The target is protein Mb1300c from Mycobacterium bovis: ADVYGAIAYSGNGSWGRSWDYPTRAAAEATAVKSCGYSDCKVLTSFTACGAVAANDRAYQGGVGPTLAAAMKDALTKLGGGYIDTWACN

The starting binder is a nanobody, numbered sequentially along its chain: QVQLQESGGGLVQAGGSLRLSCAASGSDFRLYVMGWYRQAPGKEREFVAAIDSAGTTIYRDSVKGRFTISRDNAKNTVYLQMNSLKPEDTAVYYCAALLEYSGAGATYWGQGTQVTVSS

Computed backbone of the complex, before any changes:
């Protein structure tokens, strides 16, 4: 079953997303390719939902079984901020 | 595409209460995680509260216990009841909608409503 997705970010704020991929590796590779910069790295890799929280200094990924749960995870890890991007399978 | 319109902002004394409303149109309200964010002058926009289609809520720690988010799917409206207001709650408050289903989507924002809490 197709149950993987990912979100990757560059330090410059650009990002890529993937969802509904058959493997974690394919989801992560697609997100990095879509992000499009040499410093792109995966911030969240998920089987249901992923989200990235941001503030003016940093980005933090989160995961959860619902979008709201992934948002809470990302915001908690960052210590605040706002939700910049998200995706769900 | 959903359109959002906030209302209910204003000037209030510290310790007072306000209720914000956000009316949604142009899309099926039930598909969205609805939320409130705020931005004070010179500061980054920050998350306040969100509520999903099942009614599950999340809150920024500094407002937990003072603010309550709720939704009325029949009226396509989300509410933020703000009690025990403090001067640091002063900000423009924005309603936001995030599509909850499979795939990815844009965040939709309202125009904002000003809340000013005087000491």
């Amino acid at each position: 079953a197709d149950v993987y997705g990912a979100i990757a970010y560059s330090g410059n704020g650009s990002w890529g997303r993937s969802w509904d991929y058959p493997t974690r590796a394919a989801a992560e590779a697609t997100a990095v390719k879509s992000c499009g910069y040499s410093d792109c790295k995966v911030l969240t890799s998920f089987t249901a939902c992923g989200a990235v929280a941001a503030n003016d200094r940093a980005y933090q990924g989160g995961v959860g079984p619902t979008l709201a749960a992934a948002m809470k995870d990302a915001l908690t890890k960052l210590g605040g901020g706002y939700i910049d991007t998200w995706a769900c399978n | 595409q959903v359109q959002l319109q906030e209302s209910g902002g204003g000037l209030v004394q510290a310790g007072g209460s306000l209720r914000l409303s956000c009316a949604a149109s142009g899309s099926d309200f039930r598909l969205y995680v609805m939320g409130w964010y705020r931005q004070a002058p010179g500061k980054e926009r920050e998350f306040v509260a969100a509520i999903d289609s099942a009614g599950t809520t999340i809150y920024r720690d500094s407002v937990k216990g003072r603010f309550t988010i709720s939704r009325d799917n029949a009226k396509n409206t989300v509410y933020l009841q703000m009690n025990s207001l403090k001067p640091e709650d002063t900000a423009v408050y924005y309603c936001a909608a995030l599509l909850e289903y499979s795939g990815a989507g844009a965040t939709y924002w309202g125009q904002g409503t000003q809340v000013t809490v005087s000491s």

All structures and binding outcomes here are computational predictions, and none has been measured.

In the first trial, do the binder substitutions Gly103 to Ser and Ala104 to Gly, both in the CDR3 loop, help predicted binding, hurt it, or leave it unchanged? They leave it about the same. Position 103 loses its backbone hydrogen bond to target Cys88, and position 104 no longer rests against target Arg17 and Trp19. New contacts may compensate: binder Glu100 meets target Trp86 and Cys88, and binder Ser102 forms a backbone hydrogen bond to target Trp19. The starting design remains the current lead.

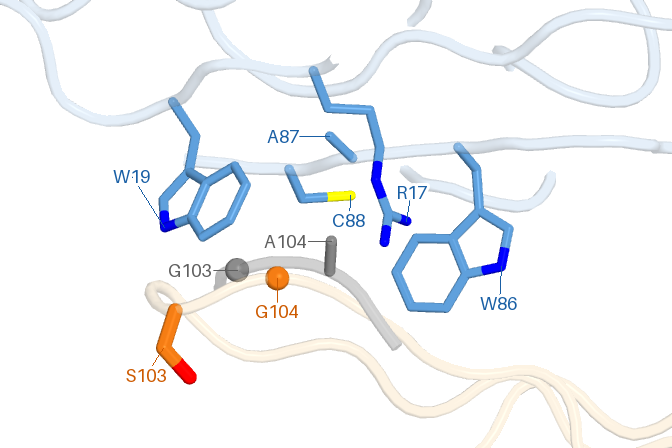
Gly103 to Ser and Ala104 to Gly, with old side chains gray, new ones orange, and target residues, including Arg17, Trp19 and Cys88, blue. Throughout, dashed lines are the polar contacts of just the one model drawn; some don't hold up in repeat predictions, and the text doesn't count them.

Would Ser102 to Ala with Thr107 to Gln be a gain or a loss for predicted binding? A loss. Binder Ser102 only brushes target Asp20, Cys88 and Asn89, and alanine brushes Cys88 alone. The longer Gln107 lies more fully against target Trp86, but binder Val33 loses its packing with target Met71, as does binder Glu44 with target Asp56. These losses may outweigh the local gain.

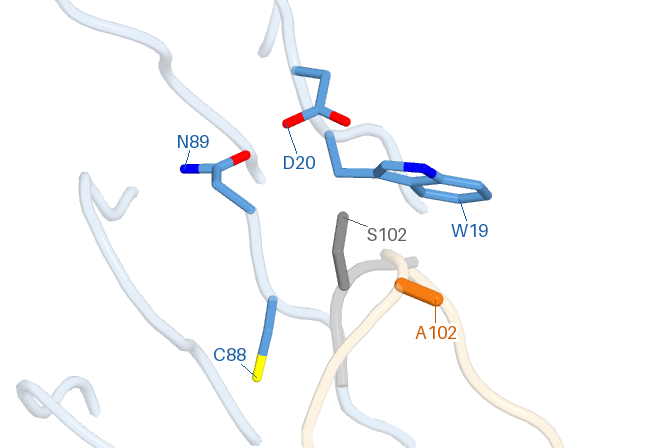
Ser102 to Ala, with target Trp19, Asp20, Cys88 and Asn89.

Is Leu99 to Arg with Ala104 to Gly predicted to be affinity-enhancing, affinity-reducing or affinity-neutral? Slightly affinity-enhancing. Binder Leu99 packs against target Trp86, whereas arginine only grazes it and Leu67. Removing the methyl group at 104 likewise leaves only light contact with target Arg17, Trp19, Trp86 and Ala87. These contacts do not explain the gain. Both substitutions enter the current lead.

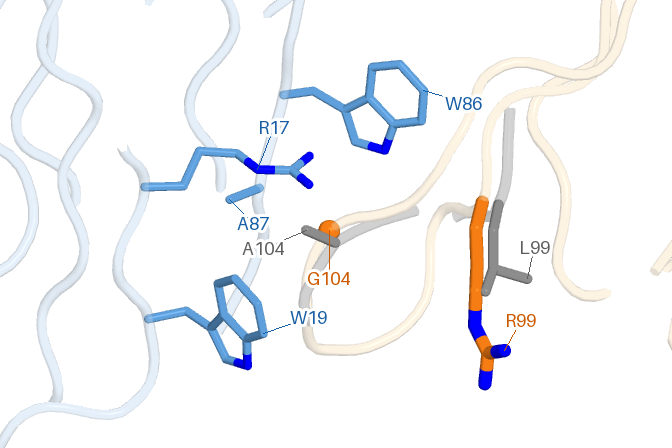
Leu99 to Arg and Ala104 to Gly, with target Arg17, Trp19, Trp86 and Ala87.

What is the computed verdict on Glu100 to Ser, Ser102 to Pro and Gly103 to Ser? Strongly detrimental. In the current lead, these binder positions respectively lean on target Leu67, hydrogen-bond to target Asp20 and pair with the backbone of target Cys88. Serine shortens the reach at 100 and proline removes the hydroxyl at 102, but the variant cannot be placed reliably on the target, so the cause is uncertain.

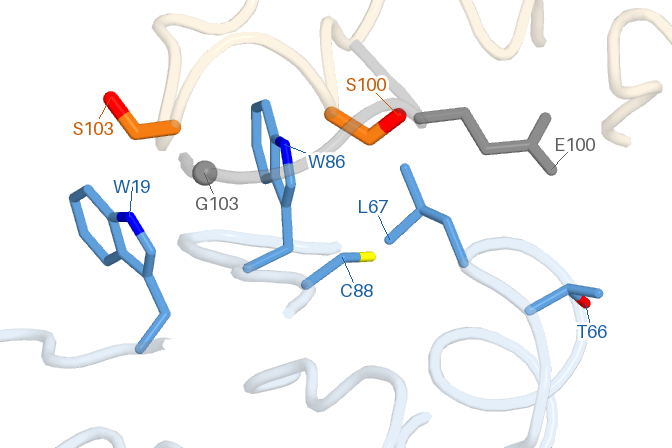
Glu100 to Ser and Gly103 to Ser, with target Trp19, Leu67 and Cys88.

Does Leu98 to Met with Glu100 to Met help, hurt or make no difference to modelled binding? It hurts greatly. Binder Leu98 sits against a hydrophobic patch of target Leu67, Met71, Ile83 and Trp86, and binder Glu100 also meets Leu67. Two flexible methionines yield no dependable complex, which suggests that hydrophobicity alone is not enough here.

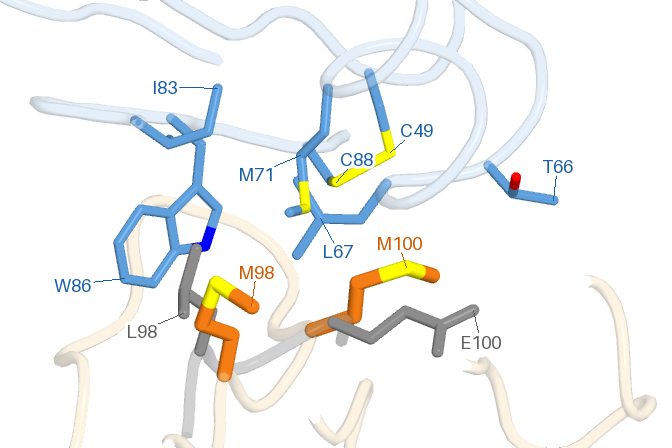
Leu98 to Met and Glu100 to Met, with target Leu67, Met71, Ile83 and Trp86.

Should a gain or a loss in binding be expected from Leu98 to Asp with Ser102 to Trp? A loss. Binder Asp98 touches and hydrogen-bonds to target Trp86 but gives up Leu67, Met71 and Ile83, as might be expected of a short, charged side chain. Binder Trp102 lacks serine's hydrogen bond to target Asp20 and only skims Cys88 and Asn89. In the framework, Arg45 gains contact with target Tyr82 while Glu44 loses its packing with target Asp56.

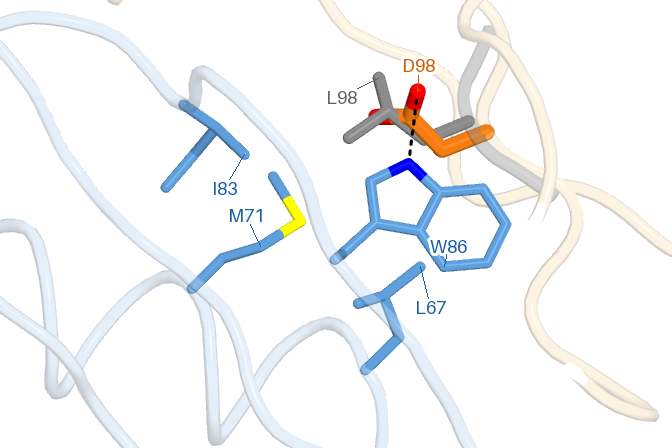
Leu98 to Asp, with target Leu67, Met71, Ile83 and Trp86.

Does Leu98 to Val with Thr107 to Val enhance, reduce or preserve predicted affinity? It reduces it sharply, and no credible bound arrangement emerges. Valine at 98 may be too short to span the target's hydrophobic patch. At 107, where threonine rests on target Trp86, valine keeps the shape but removes the hydroxyl. The trial does not separate these effects.

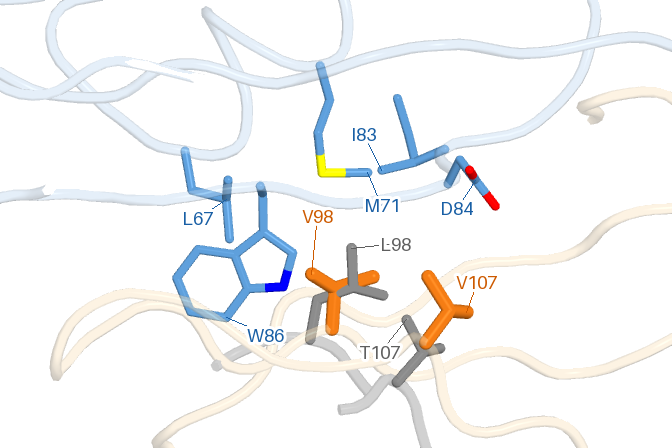
Leu98 to Val and Thr107 to Val, with target Leu67, Met71, Ile83 and Trp86.

What is the predicted verdict on Arg99 to Pro with Gly104 to Arg? Strongly detrimental. Binder Arg99 and Gly104 touch target Trp86 and its neighbours only lightly, so there is little direct contact to lose, yet the variant has no trustworthy placement. Loop shape may be the cause, since adding proline and removing glycine both restrict the backbone.

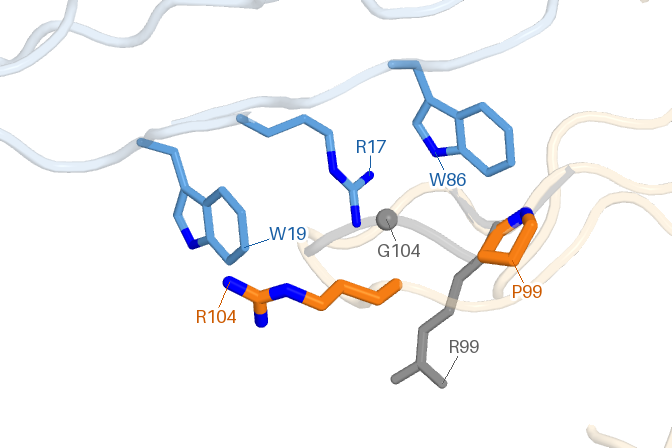
Arg99 to Pro and Gly104 to Arg, with target Arg17, Trp19 and Trp86 and the old binder overlaid on the new pose.

How does Glu100 to Phe with Gly103 to Asp rate for predicted binding: helpful, harmful or neutral? Very harmful. In the current lead, Glu100 lies against target Leu67 and Gly103 pairs with the backbone of target Cys88. A rigid ring at 100 or a charge at 103 may fit poorly, but the modelled complex is too uncertain to tell.

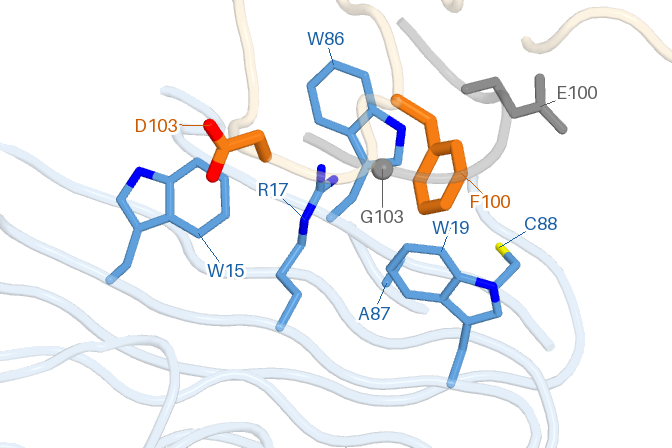
Glu100 to Phe and Gly103 to Asp, with target Arg17, Trp19, Trp86 and Cys88 and the old binder overlaid on the new pose.

Would Glu100 to Val with Gly103 to Tyr be a gain or a loss for computed binding? A large loss. The same contacts with target Leu67 and Cys88 are at stake, and again no reliable complex results. Valine lacks glutamate's length and polar tip, while tyrosine may crowd a spot where the two backbones come close.

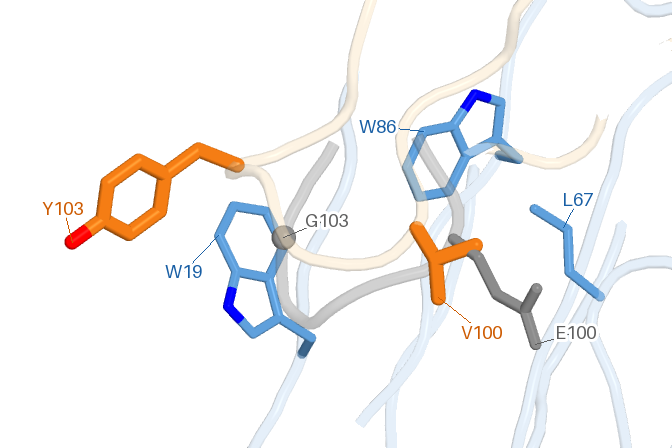
Glu100 to Val and Gly103 to Tyr, with target Trp19, Leu67 and Trp86 and the old binder overlaid on the new pose.

Are Gly103 to Ser, Ala106 to Glu and Thr107 to Ser together predicted to be affinity-enhancing, affinity-reducing or affinity-neutral? Affinity-enhancing. Their own contacts persist: binder 103 pairs with the backbone of target Cys88, 106 brushes target Trp86, and 107 rests against it. The additions lie elsewhere, as binder Ser102 gains backbone hydrogen bonds with target Cys88 and Asn89, and binder Arg45 meets target Tyr82. Together the substitutions may align the loop better with the target's last strand. All three join the current lead.

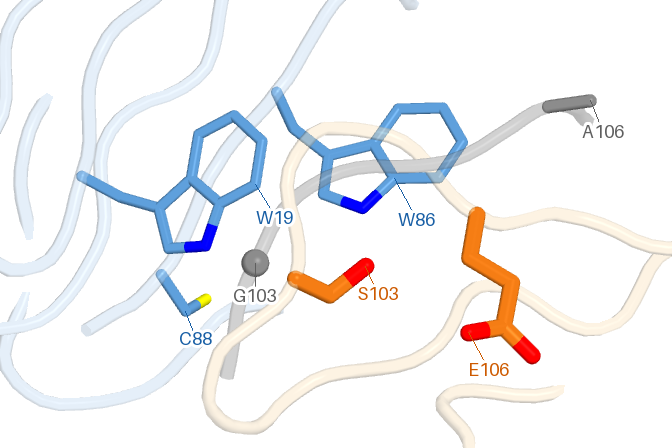
Gly103 to Ser and Ala106 to Glu, with target Trp19, Trp86 and Cys88.

What verdict do the predictions give on Glu100 to Ile with Ser107 to Tyr? Strongly detrimental. In the current lead, Glu100 now lies against target Thr66 and Leu67 and hydrogen-bonds to the Leu67 backbone. An isoleucine side chain cannot make that bond, and tyrosine may be too large for serine's place against target Trp86. The variant's own contacts cannot be assigned with confidence.

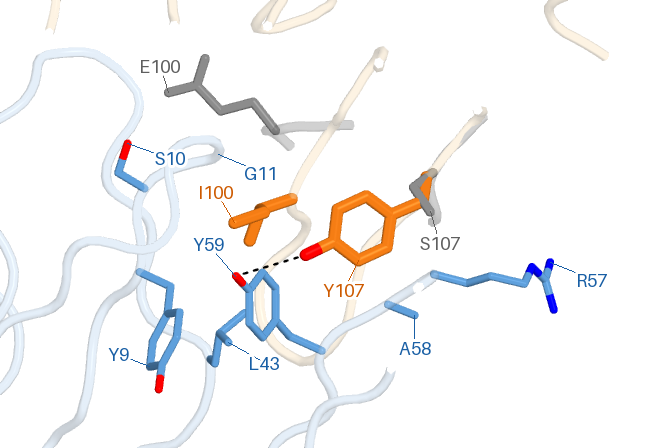
Glu100 to Ile and Ser107 to Tyr, with target Tyr9, Leu43, Arg57 and Tyr59 and the old binder overlaid on the new pose.

Does Glu100 to Leu with Glu106 to Leu help predicted binding, hurt it, or neither? It hurts greatly, leaving no well-defined complex. Leucine at 100 has no polar group to offer the backbone of target Leu67. Binder Glu106 only grazes target Trp86, making position 100 the likelier cause, though a second greasy side chain could also disturb the loop.

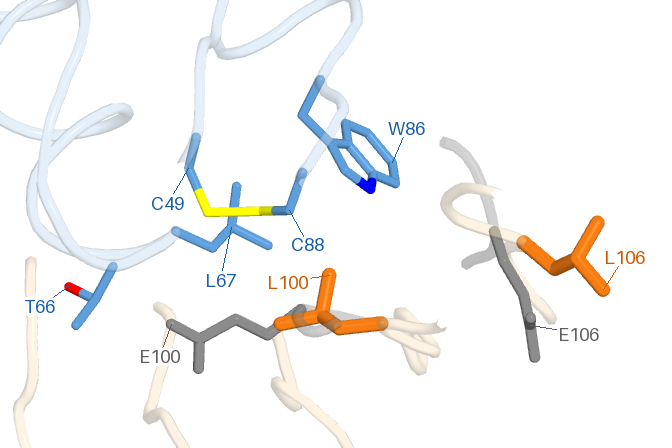
Glu100 to Leu and Glu106 to Leu, with target Thr66, Leu67, Trp86 and Cys88.

Would Glu100 to Arg, Gly104 to Ala and Glu106 to Ala bring a gain or a loss in modelled binding? A large loss. Arginine's side chain donates hydrogen bonds where glutamate's accepts them, so it probably cannot keep the link to the target Leu67 backbone. Alanine might also upset the backbone hydrogen bond between binder Gly104 and target Arg17, while 106 has little contact to lose. Without a reliable placement, these remain inferences.

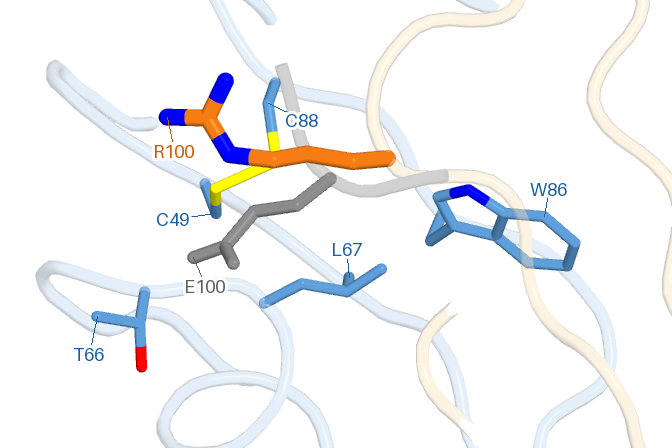
Glu100 to Arg, with target Cys49, Thr66, Leu67, Trp86 and Cys88.

Does Leu98 to Pro with Gly105 to Leu enhance, reduce or preserve computed affinity? It reduces it sharply, and the binder sits differently on the target. Position 98 goes from touching target Met71 and Trp86 to touching Ile83 and Trp86. Binder Gly105 pairs with the backbone of target Trp86, whereas leucine only skims target Gly13 and Asp84. Either substitution could distort the loop's path along this strand.

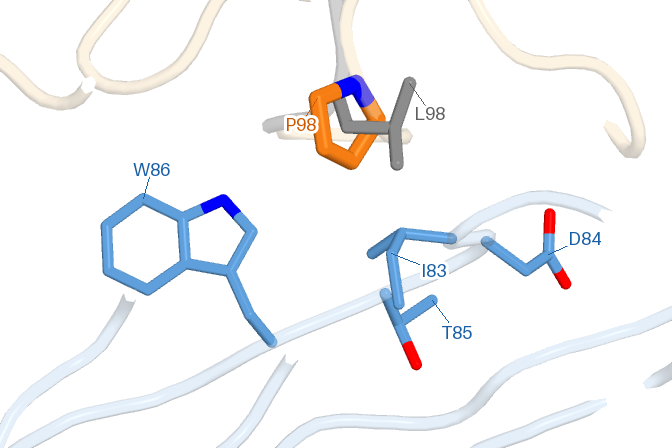
Leu98 to Pro, with target Ile83, Asp84, Thr85 and Trp86 and the old binder overlaid on the new pose.

What is the predicted verdict on Glu100 to Gln with Ser102 to Pro? Beneficial. Binder Gln100 keeps the hydrogen bond to the target Leu67 backbone and packs against Leu67 and Cys88, suggesting that length and a hydrogen-bond acceptor matter more here than charge. Binder Pro102 gives up serine's bonds to target Asp20, Cys88 and Asn89 and makes no lasting contact. The backbone bonds from binder Gly104 to target Arg17 and from binder Gly105 to target Trp86 also go. In exchange, binder Tyr101 settles against target Cys88, and binder Ser103 against target Trp19 and Ala87. Proline may stiffen the loop in this arrangement, but neither substitution is tested alone. Both are kept.

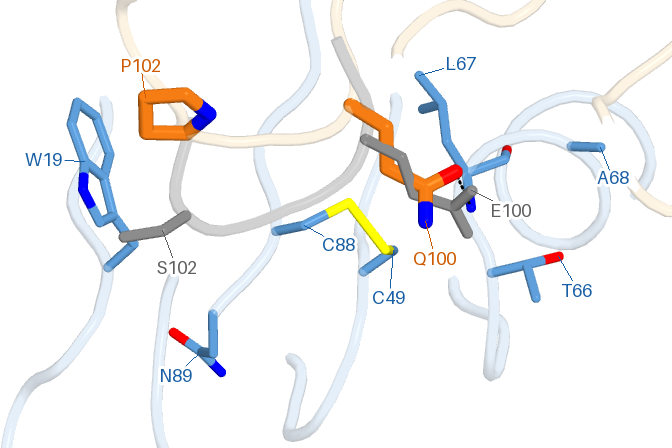
Glu100 to Gln and Ser102 to Pro, with target Trp19, Leu67, Cys88 and Asn89.

This last design is the best overall, with a confidently modelled interface and far better predicted binding than the start. It carries Leu99 to Arg, Glu100 to Gln, Ser102 to Pro, Gly103 to Ser, Ala104 to Gly, Ala106 to Glu and Thr107 to Ser.

Its sequence is: QVQLQESGGGLVQAGGSLRLSCAASGSDFRLYVMGWYRQAPGKEREFVAAIDSAGTTIYRDSVKGRFTISRDNAKNTVYLQMNSLKPEDTAVYYCAALRQYPSGGESYWGQGTQVTVSS

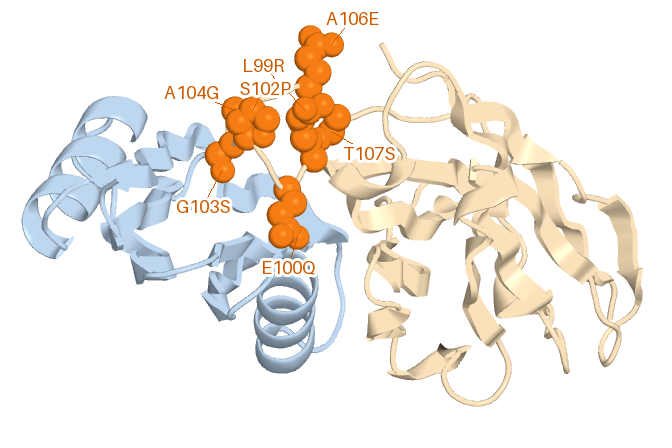
The final complex, with the target pale blue, the binder pale orange, and side chains that differ from the start as orange spheres.

The predictions favor a binder that covers the target's helical face while running CDR3 along the strand from Trp86 to Cys88. On the helix, binder Val33 meets target Leu67 and Met71, binder Phe47 meets Leu75, and binder Asp52 and Ile58 between them cover Ala68, Met71 and Lys72. Binder Tyr37 rests on target Tyr82, and Phe47 also pairs with the backbone of target Gly81. These binder positions are never varied, so their ideal side chains are unknown.

Within CDR3, the predictions favor leucine at 98 against target Met71 and Trp86, and glutamine or glutamate at 100 to reach the target Leu67 backbone. They favor a small residue at 103 that hydrogen-bonds to target Cys88, and serine or threonine at 107 against target Trp86. The backbone of binder Arg99 and the packing of binder Tyr101 add to the hold on this strand.

They disfavor Met, Asp, Val or Pro at 98; hydrophobic residues, Ser or Arg at 100; Asp or Tyr at 103; proline at 99; and large side chains at 104, 105 or 107. Every trial changes several residues, so these cautions are firmest at 98 and 100, where losses recur alongside different partner substitutions.